# Antibody mutations at a mixed charged and nonpolar site on an immunity protein 35 domain

This site on an Immunity protein 35 domain-containing protein from Pseudomonadota poses a problem of mixed chemistry. Lysines, hydrophobic side chains and exposed backbone groups lie close together, so a binder must cover nonpolar surface while supplying partners for the polar groups it buries. All structures and binding effects described here are computed, and none is measured.

Target sequence: MLTYNQALKLAETWCHVLCGDGVEIVINKVIKKPYGWIFFYQNSTFLTSDDYQHALIGNAPIIIDRINGEIRVTGTSKSLSEYLTDYEATIPKARLDLSLPNEP

Starting antibody Fv: VH: DVQLKQSGSSLVQPSQSLSVTCTVSGFPSADDDTHWVRQSPGKGLEWLGVIEFDGQTTYNAAFISRLSITKDNSKSQVFFKMNSLQARDTAIYYCAREVELRPGLFAMAYWGQGTSVTVSS VL: DIQVTQTPSSLSASLGGKVTITCKTSQDIRKYFAWYQHKPGKGPRLLIHYTKFLQPGIPSRFSGSGSGRDYSFSISNLEPEDIATYYCLQTYSPDTFGGGTKLEIK

Co-folded model of the target and the binder:
């Protein structure tokens, strides 16, 4: 199973590849689940300057699977809670009963 | 505009429990977290804990043995319970709603009116 | 466990003057930092989040800055309504308030 630091590295790499070099994970808003983590992300220049020209808009949080590192993008057409409910309906009960991942 | 309304003030005997209800209205997001904070005469503001939108909780280590935060999403209510109160727990207790203020940035921007709790000595 | 040291514990300043309050943290918190105003009989009021972003309705004479372990908050052009206690908050995880600064204006 992945550690938090491995999942974070995957999330950072995903952001770099799909969003470009100036994107970072919002590290104080990581949601833990028995099946993994949900990461938020934003443009680094926006986080430091409040310049909406650099803001990511429509950037949906991503889910990283604890077992294999599979990445699933949520969406913006409904709440995060609704996206997570839908995703969790696809997860075997035994995995939903696991303890939360330890953080570093 | 989100509003938080807390249940009324309490006079509590030593060793008894405190229960406070925070009712959220005014178009709250289903994804928001609710925090509890107290203000005591000697210590100022103290963060007590949070219940996340999905029901997960994190508590201040100094209070974890006697603190319970729960919620009922169907009623838009968050419940705070603290056991074994002593005189030093006399304080004003606040609920606060953490919301997204800028894309990716969150803060406790909406606060209840406070619940004044007096523990008789 | 993240410790937050807020200084000074109290301040006295003249109308129209400037004050600065500092908070130091026990580790780098990457600018996940906020400032609150607290007046008797009212709930805390968020002034600044993520080190420097003012809330709507907060005058531009309030400002925040910092990085790493060192954060500061300033009020310029002091007005009578600024009499309050001010608190910093680290929000890296878990949340921790500073000890507060009571501001008086002479």
């Amino acid at each position: 199973m992945l550690t938090y630091n491995q999942a974070l590295k995957l999330a950072e790499t995903w952001c770099h590849v799909l969003c470009g070099d100036g994107v970072e994970i919002v590290i104080n808003k990581v949601i833990k689940k028995p099946y993994g983590w949900i990461f938020f992300y934003q443009n680094s220049t926006f986080l430091t300057s409040d310049d909406y020209q650099h803001a990511l808009i429509g950037n949906a949080p991503i889910i990283i699977d604890r077992i294999n590192g599979e990445i699933r993008v949520t969406g913006t057409s409904k709440s995060l809670s609704e996206y997570l409910t839908d995703y969790e309906a696809t997860i075997p009960k035994a995995r939903l009963d696991l303890s939360l991942p330890n953080e570093p | 505009d989100v509003q938080l309304k807390q249940s009324g003030s309490s006079l509590v005997q030593p060793s008894q429990s405190l229960s406070v209800t925070c009712t959220v209205s005014g178009f709250p997001s289903a994804d928001d977290d609710t925090h509890w904070v107290r203000q005591s005469p000697g210590k100022g503001l103290e963060w007590l804990g949070v219940i996340e939108f999905d029901g997960q909780t994190t508590y201040n280590a100094a209070f974890i043995s006697r603190l319970s935060i729960t919620k009922d999403n169907s009623k838009s209510q968050v419940f705070f319970k603290m056991n074994s109160l002593q005189a030093r727990d006399t304080a004003i207790y606040y609920c606060a709603r953490e919301v997204e203020l800028r894309p990716g940035l969150f803060a406790m921007a909406y606060w209840g009116q406070g619940t004044s709790v007096t523990v008789s000595s | 466990d993240i410790q937050v040291t807020q200084t000074p514990s109290s301040l006295s300043a003249s109308l129209g003057g400037k004050v600065t309050i500092t908070c130091k943290t026990s580790q780098d918190i990457r600018k996940y930092f906020a400032w609150y105003q607290h007046k008797p009989g009212k709930g805390p009021r968020l002034l600044i989040h993520y080190t420097k972003f003012l809330q709507p309705g907060i005058p531009s004479r309030f400002s925040g800055s910092g990085s790493g372990r060192d954060y500061s908050f300033s009020i310029s052009n002091l007005e009578p309504e600024d009499i309050a206690t001010y608190y910093c908050l680290q929000t890296y995880s878990p949340d921790t308030f500073g000890g507060g600064t009571k501001l008086e204006i002479k």

Antibody residues are labelled HC (heavy chain) or LC (light chain), and unlabelled residues belong to the target. Numbering is sequential along each chain. Each trial is built on, and compared with, the best design so far.

## Trial 1: LC Y32M

With LC Y32M, predicted affinity falls sharply. LC Tyr32, in CDR-L1, hydrogen-bonds to the backbone of Ile27 and packs against Ile27 and Asn28. Methionine has neither the ring nor the hydroxyl, and the variant yields no reliable binding geometry. This target loop probably needs the combined flat surface and polar tip of tyrosine, which stays.

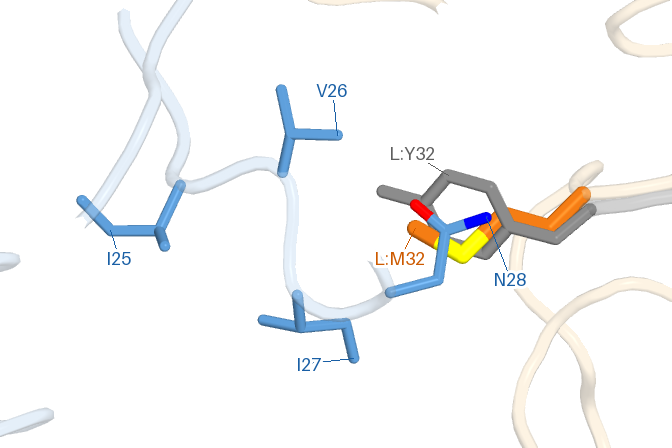
LC Y32M beside target Ile25 to Asn28, with the old side chain in gray, the new one in orange and target residues in blue. Each close-up shows one of several predicted models, with close polar atoms joined by dashes; a bond that most other predictions lack is treated as absent in the text.

## Trial 2: HC D31L + HC D33Y

The pair HC D31L + HC D33Y ranks worse. In CDR-H1, HC Asp31 hydrogen-bonds to Ser81 and to the backbone of Leu80 and Ser81, while HC Asp33 forms a salt bridge with Lys29. The new leucine rests against Phe40 and Leu80, and the tyrosine against Lys29. Packing appears to be a poor exchange for these polar bonds, although the two mutations cannot be judged separately. Both aspartates remain.

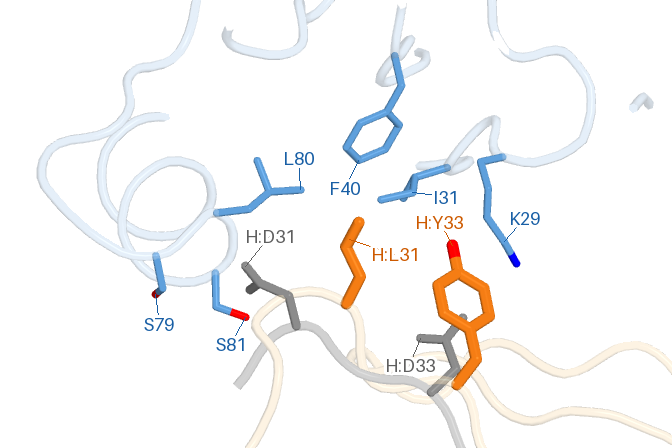
HC D31L + HC D33Y with target Lys29, Ile31, Phe40 and Ser79 to Ser81.

## Trial 3: LC K52A + LC P94T

LC K52A + LC P94T outperforms the starting design in silico. LC Lys52, in CDR-L2, packs against Thr48 and hydrogen-bonds to its backbone, whereas alanine makes no lasting contact. LC position 94, in CDR-L3, has no steady contact as either proline or threonine. The contacts do not explain the gain, and this trial cannot assign it to either mutation. Both are carried forward.

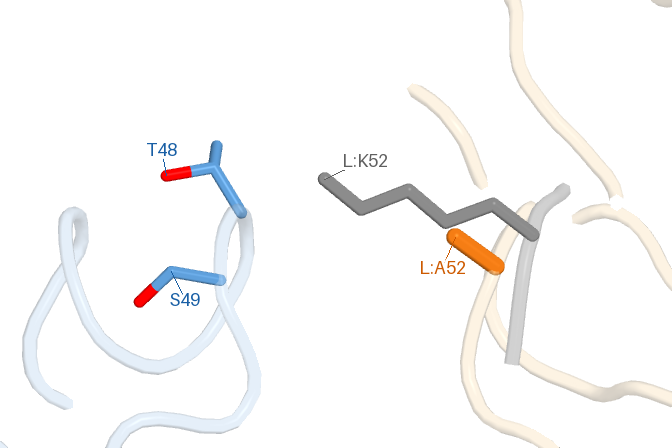
LC K52A near target Thr48 and Ser49.

## Trial 4: HC D31E

The HC D31E variant is expected to be a much weaker binder. Glutamate keeps the charge but adds a methylene, and no dependable model of the complex emerges. Leu80 and Ser81 begin a helix, where free backbone NH groups suit a well-placed carboxylate. Aspartate probably has the reach for this role while glutamate overshoots, and the mutation is dropped.

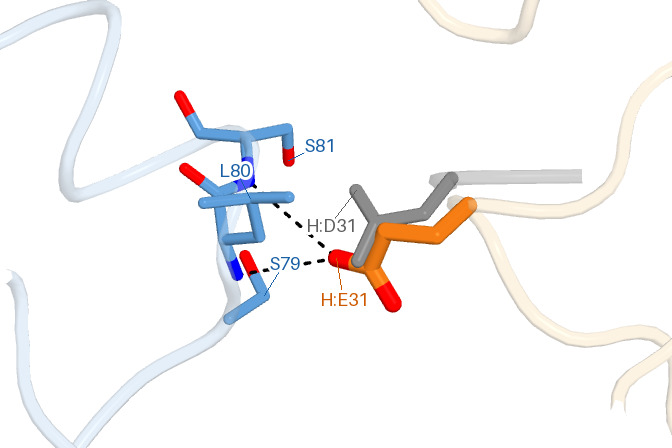
HC D31E beside target Ser79, Leu80 and Ser81.

## Trial 5: HC D31S + HC F106D

HC D31S + HC F106D ranks far lower. Serine removes the carboxylate facing Leu80 and Ser81. In CDR-H3, aspartate replaces the HC Phe106 ring that lies against Lys29 and Phe40, putting a charge where nonpolar packing was. The variant cannot be placed on the target with confidence. Either mutation could be responsible, and neither is kept.

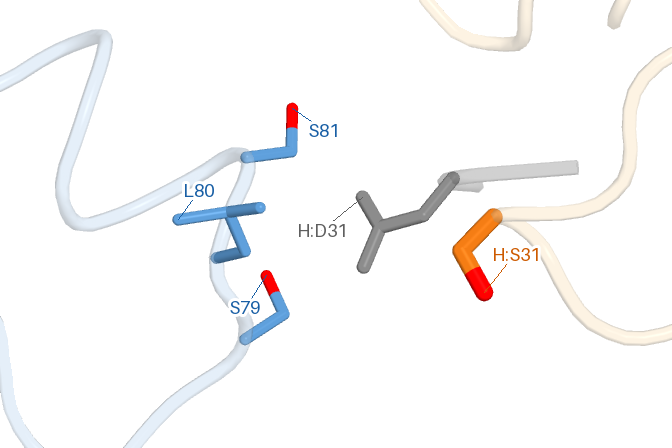
HC D31S beside target Ser79, Leu80 and Ser81.

## Trial 6: HC L105F

Predicted affinity rises greatly with HC L105F. HC Leu105, in CDR-H3, packs against Leu47, whereas phenylalanine settles against Gln42 and Phe46. The broad ring plausibly fits an amide and another aromatic ring better than a branched chain can.

The gain comes despite three losses: the HC Arg102 salt bridge with Asp50, HC Pro103 packing on Phe46, and LC Tyr50 packing on Leu47. This variant becomes the best design so far.

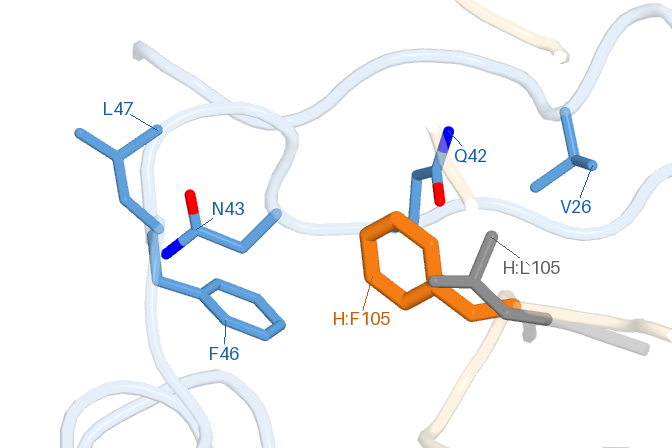
HC L105F among target Val26, Gln42, Asn43, Phe46 and Leu47.

## Trial 7: HC R102I

HC R102I leaves predicted affinity about level. HC Arg102, in CDR-H3, now lies against Ser49 and Tyr52. Isoleucine contacts Phe46 instead, and HC Phe105 additionally reaches Val26. One set of packing contacts seems to substitute for another, with no apparent need for the charge. Arginine is retained.

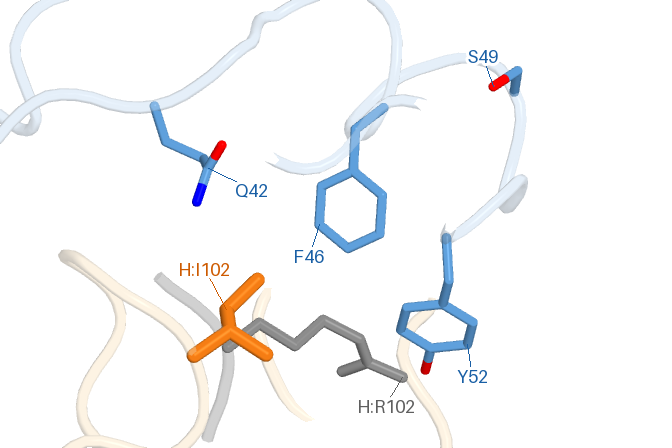
HC R102I with target Gln42, Phe46, Ser49 and Tyr52.

## Trial 8: LC A52K

The reversion LC A52K underperforms by a wide margin in silico. Alanine only grazes Leu47, while lysine restores the hydrogen bond to the Thr48 backbone. The HC Arg102 bridge to Asp50 and HC Pro103 packing on Phe46 also return. However, HC Phe105 gives up Gln42 and picks up Leu47, and LC Thr91 loses a hydrogen bond to Asn28.

Lysine appears to favor an arrangement that suits the phenylalanine less well. Because LC Thr94 is unchanged, this trial isolates a benefit of alanine in the present background, and alanine stays.

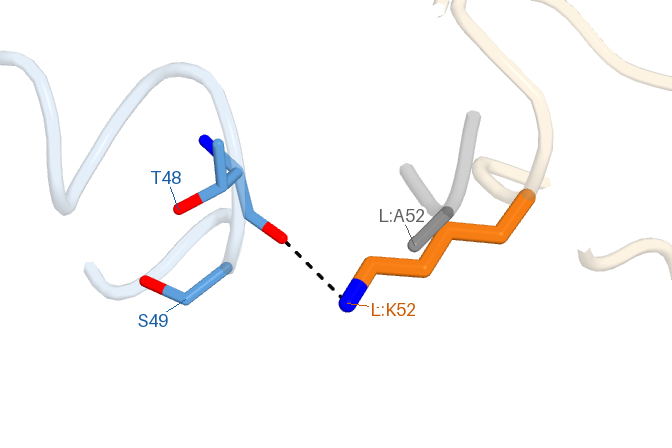
LC A52K near target Thr48 and Ser49.

## Trial 9: HC R102F + LC F33L

HC R102F + LC F33L ranks about the same as the best design so far. Phenylalanine keeps the arginine's contact with Tyr52 but not that with Ser49. LC position 33, in CDR-L1, has no steady target contact before or after. The result fits a tolerant HC position 102, although opposing effects could cancel. The pair is not adopted.

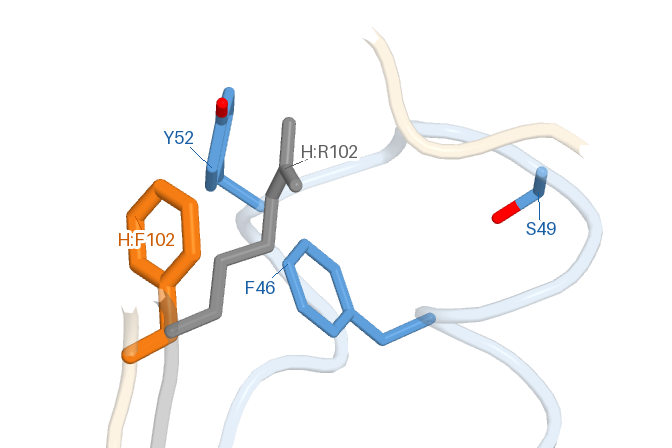
HC R102F with target Phe46, Ser49 and Tyr52.

## Trial 10: HC Q56K

Predicted affinity is essentially unchanged by HC Q56K. HC Gln56, in CDR-H2, hydrogen-bonds to the Lys32 backbone, whereas lysine packs against Leu100. Either the bond contributes little or the lysine's aliphatic stem makes up for it. Glutamine stays.

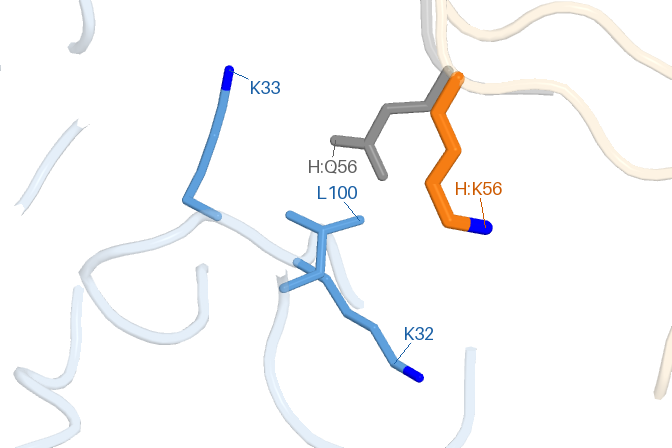
HC Q56K with target Lys32, Lys33 and Leu100.

## Trial 11: HC R102M

HC R102M performs comparably in silico. Methionine keeps Tyr52, exchanges Ser49 for Phe46 and Ala55, and is accompanied by new packing of LC Phe53 on Ser49. The wider contact brings no clear gain, suggesting that this position accepts varied bulky side chains without rewarding any of those tried. Arginine again remains.

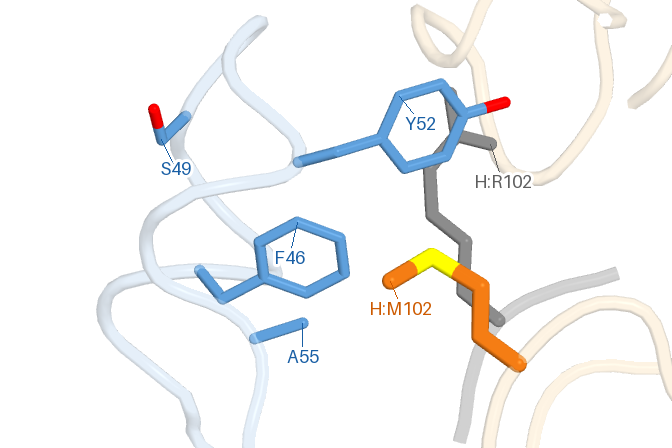
HC R102M with target Phe46, Ser49, Tyr52 and Ala55.

## Trial 12: HC E52W + LC A52K

With HC E52W + LC A52K, the antibody is expected to be a far weaker binder. HC Glu52, in CDR-H2, has no steady target contact, and tryptophan only brushes Lys29. LC Lys52 again bonds to the Thr48 backbone, HC Arg102 pairs with Asp50, and HC Phe105 trades Gln42 for Leu47. The backbone hydrogen bond from HC Ala30 to Ser81 is also lost.

Lysine alone causes a large drop in trial 8, so the tryptophan's own effect is unresolved. Both mutations are discarded.

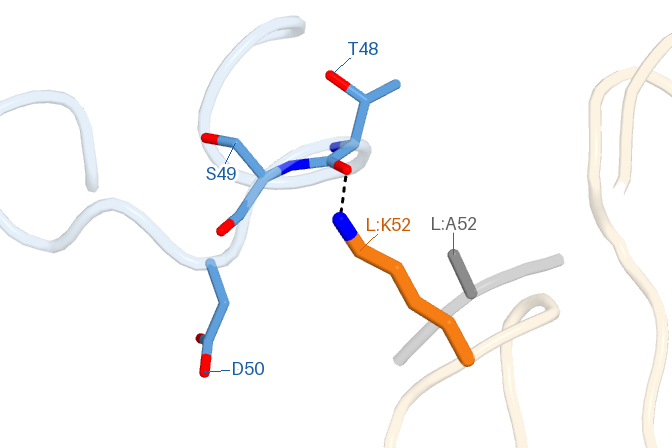
LC A52K near target Thr48, Ser49 and Asp50.

## Trial 13: HC D31V

HC D31V ranks far worse. Valine still touches Leu80 but loses the aspartate's packing on Ser79 and its hydrogen bonds to Leu80 and Ser81. The HC Ala30 bond to Ser81 and an LC Thr91 bond to Asn28 disappear too. Together with the glutamate result, this suggests that the helix start needs both a carboxylate and a short reach. Aspartate is kept.

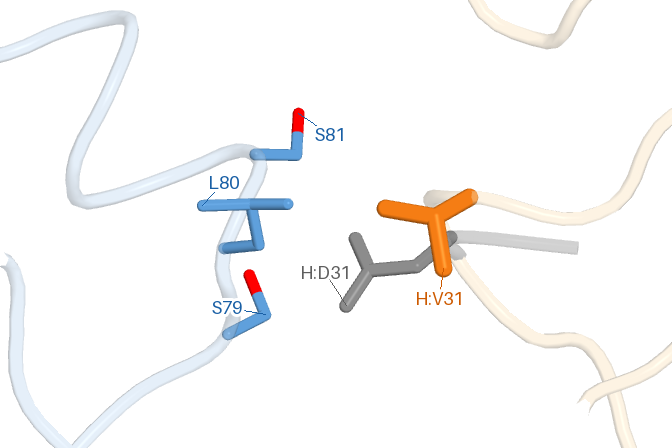
HC D31V beside target Ser79, Leu80 and Ser81.

## Trial 14: HC E98D + LC Y32Q

Predicted affinity falls steeply with HC E98D + LC Y32Q. HC Glu98, in CDR-H3, forms a salt bridge with Lys29 that the shorter aspartate may struggle to reach. Glutamine can hydrogen-bond, but lacks the LC Tyr32 ring that covers Val26, Ile27 and Asn28. No trustworthy placement results. Losing the ring could suffice, given trial 1, but the effects are not separated. Neither mutation is carried forward.

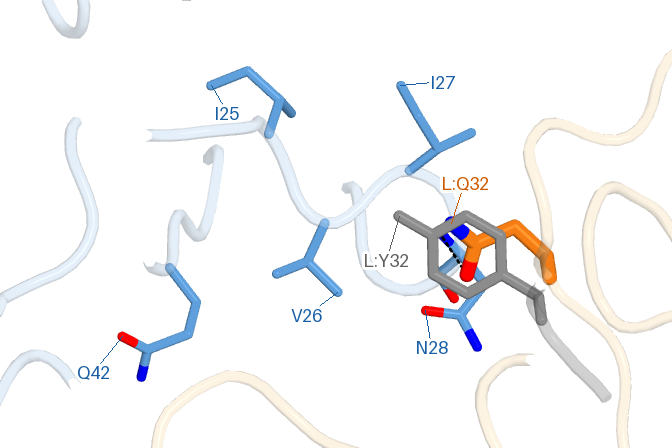
LC Y32Q with target Ile25 to Asn28 and Gln42.

## Trial 15: HC F106I

The HC F106I variant ranks much lower. Isoleucine keeps contact with Lys29 but touches Asn28 in place of Phe40, and the antibody shifts on the target. HC Ala30 loses its bond to Ser81, and HC Asp31 loses its packing and backbone bond with Leu80. New salt bridges, from HC Glu100 to Lys29 and HC Arg102 to Asp50, do not compensate. The ring probably helps set the orientation of the whole Fv, and it is retained.

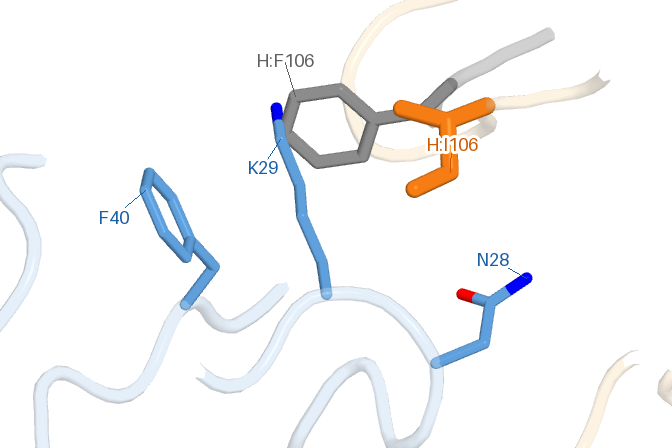
HC F106I with target Asn28, Lys29 and Phe40.

## The final design

The best design overall comes from trial 6 and carries HC L105F + LC K52A + LC P94T. It ranks far better than the start, and its interface is predicted with confidence.

Final sequence: VH: DVQLKQSGSSLVQPSQSLSVTCTVSGFPSADDDTHWVRQSPGKGLEWLGVIEFDGQTTYNAAFISRLSITKDNSKSQVFFKMNSLQARDTAIYYCAREVELRPGFFAMAYWGQGTSVTVSS VL: DIQVTQTPSSLSASLGGKVTITCKTSQDIRKYFAWYQHKPGKGPRLLIHYTAFLQPGIPSRFSGSGSGRDYSFSISNLEPEDIATYYCLQTYSTDTFGGGTKLEIK

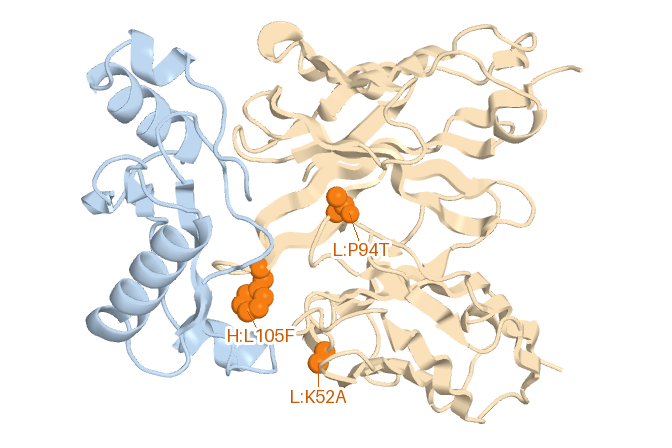
The final complex, with the target in pale blue, the antibody in pale orange and side chains that differ from the start as orange spheres.

## What the target wants from a binder

The predictions favor aromatic rings at three places: HC Phe105 against Gln42 and Phe46, HC Phe106 against Lys29 and Phe40, and LC Tyr32 along Val26 to Asn28, where it also bonds to the backbone. They favor aspartate at HC position 31, facing the helix start at Leu80 and Ser81, over a longer acid or a nonpolar side chain.

The final model also pairs HC Asp33 and HC Glu98 with Lys29, and HC Asp54 with Lys33, although none of these acids is tested alone. HC position 102 tolerates several bulky side chains, and HC position 56 accepts glutamine or lysine.

The predictions argue against replacing the three rings with the nonaromatic residues tried, and against lysine at LC position 52, where a small alanine does better. They also give little reason to pursue a salt bridge to Asp50, since added polar contacts do not appear to repay disturbed aromatic packing or a loosened hold on the helix start.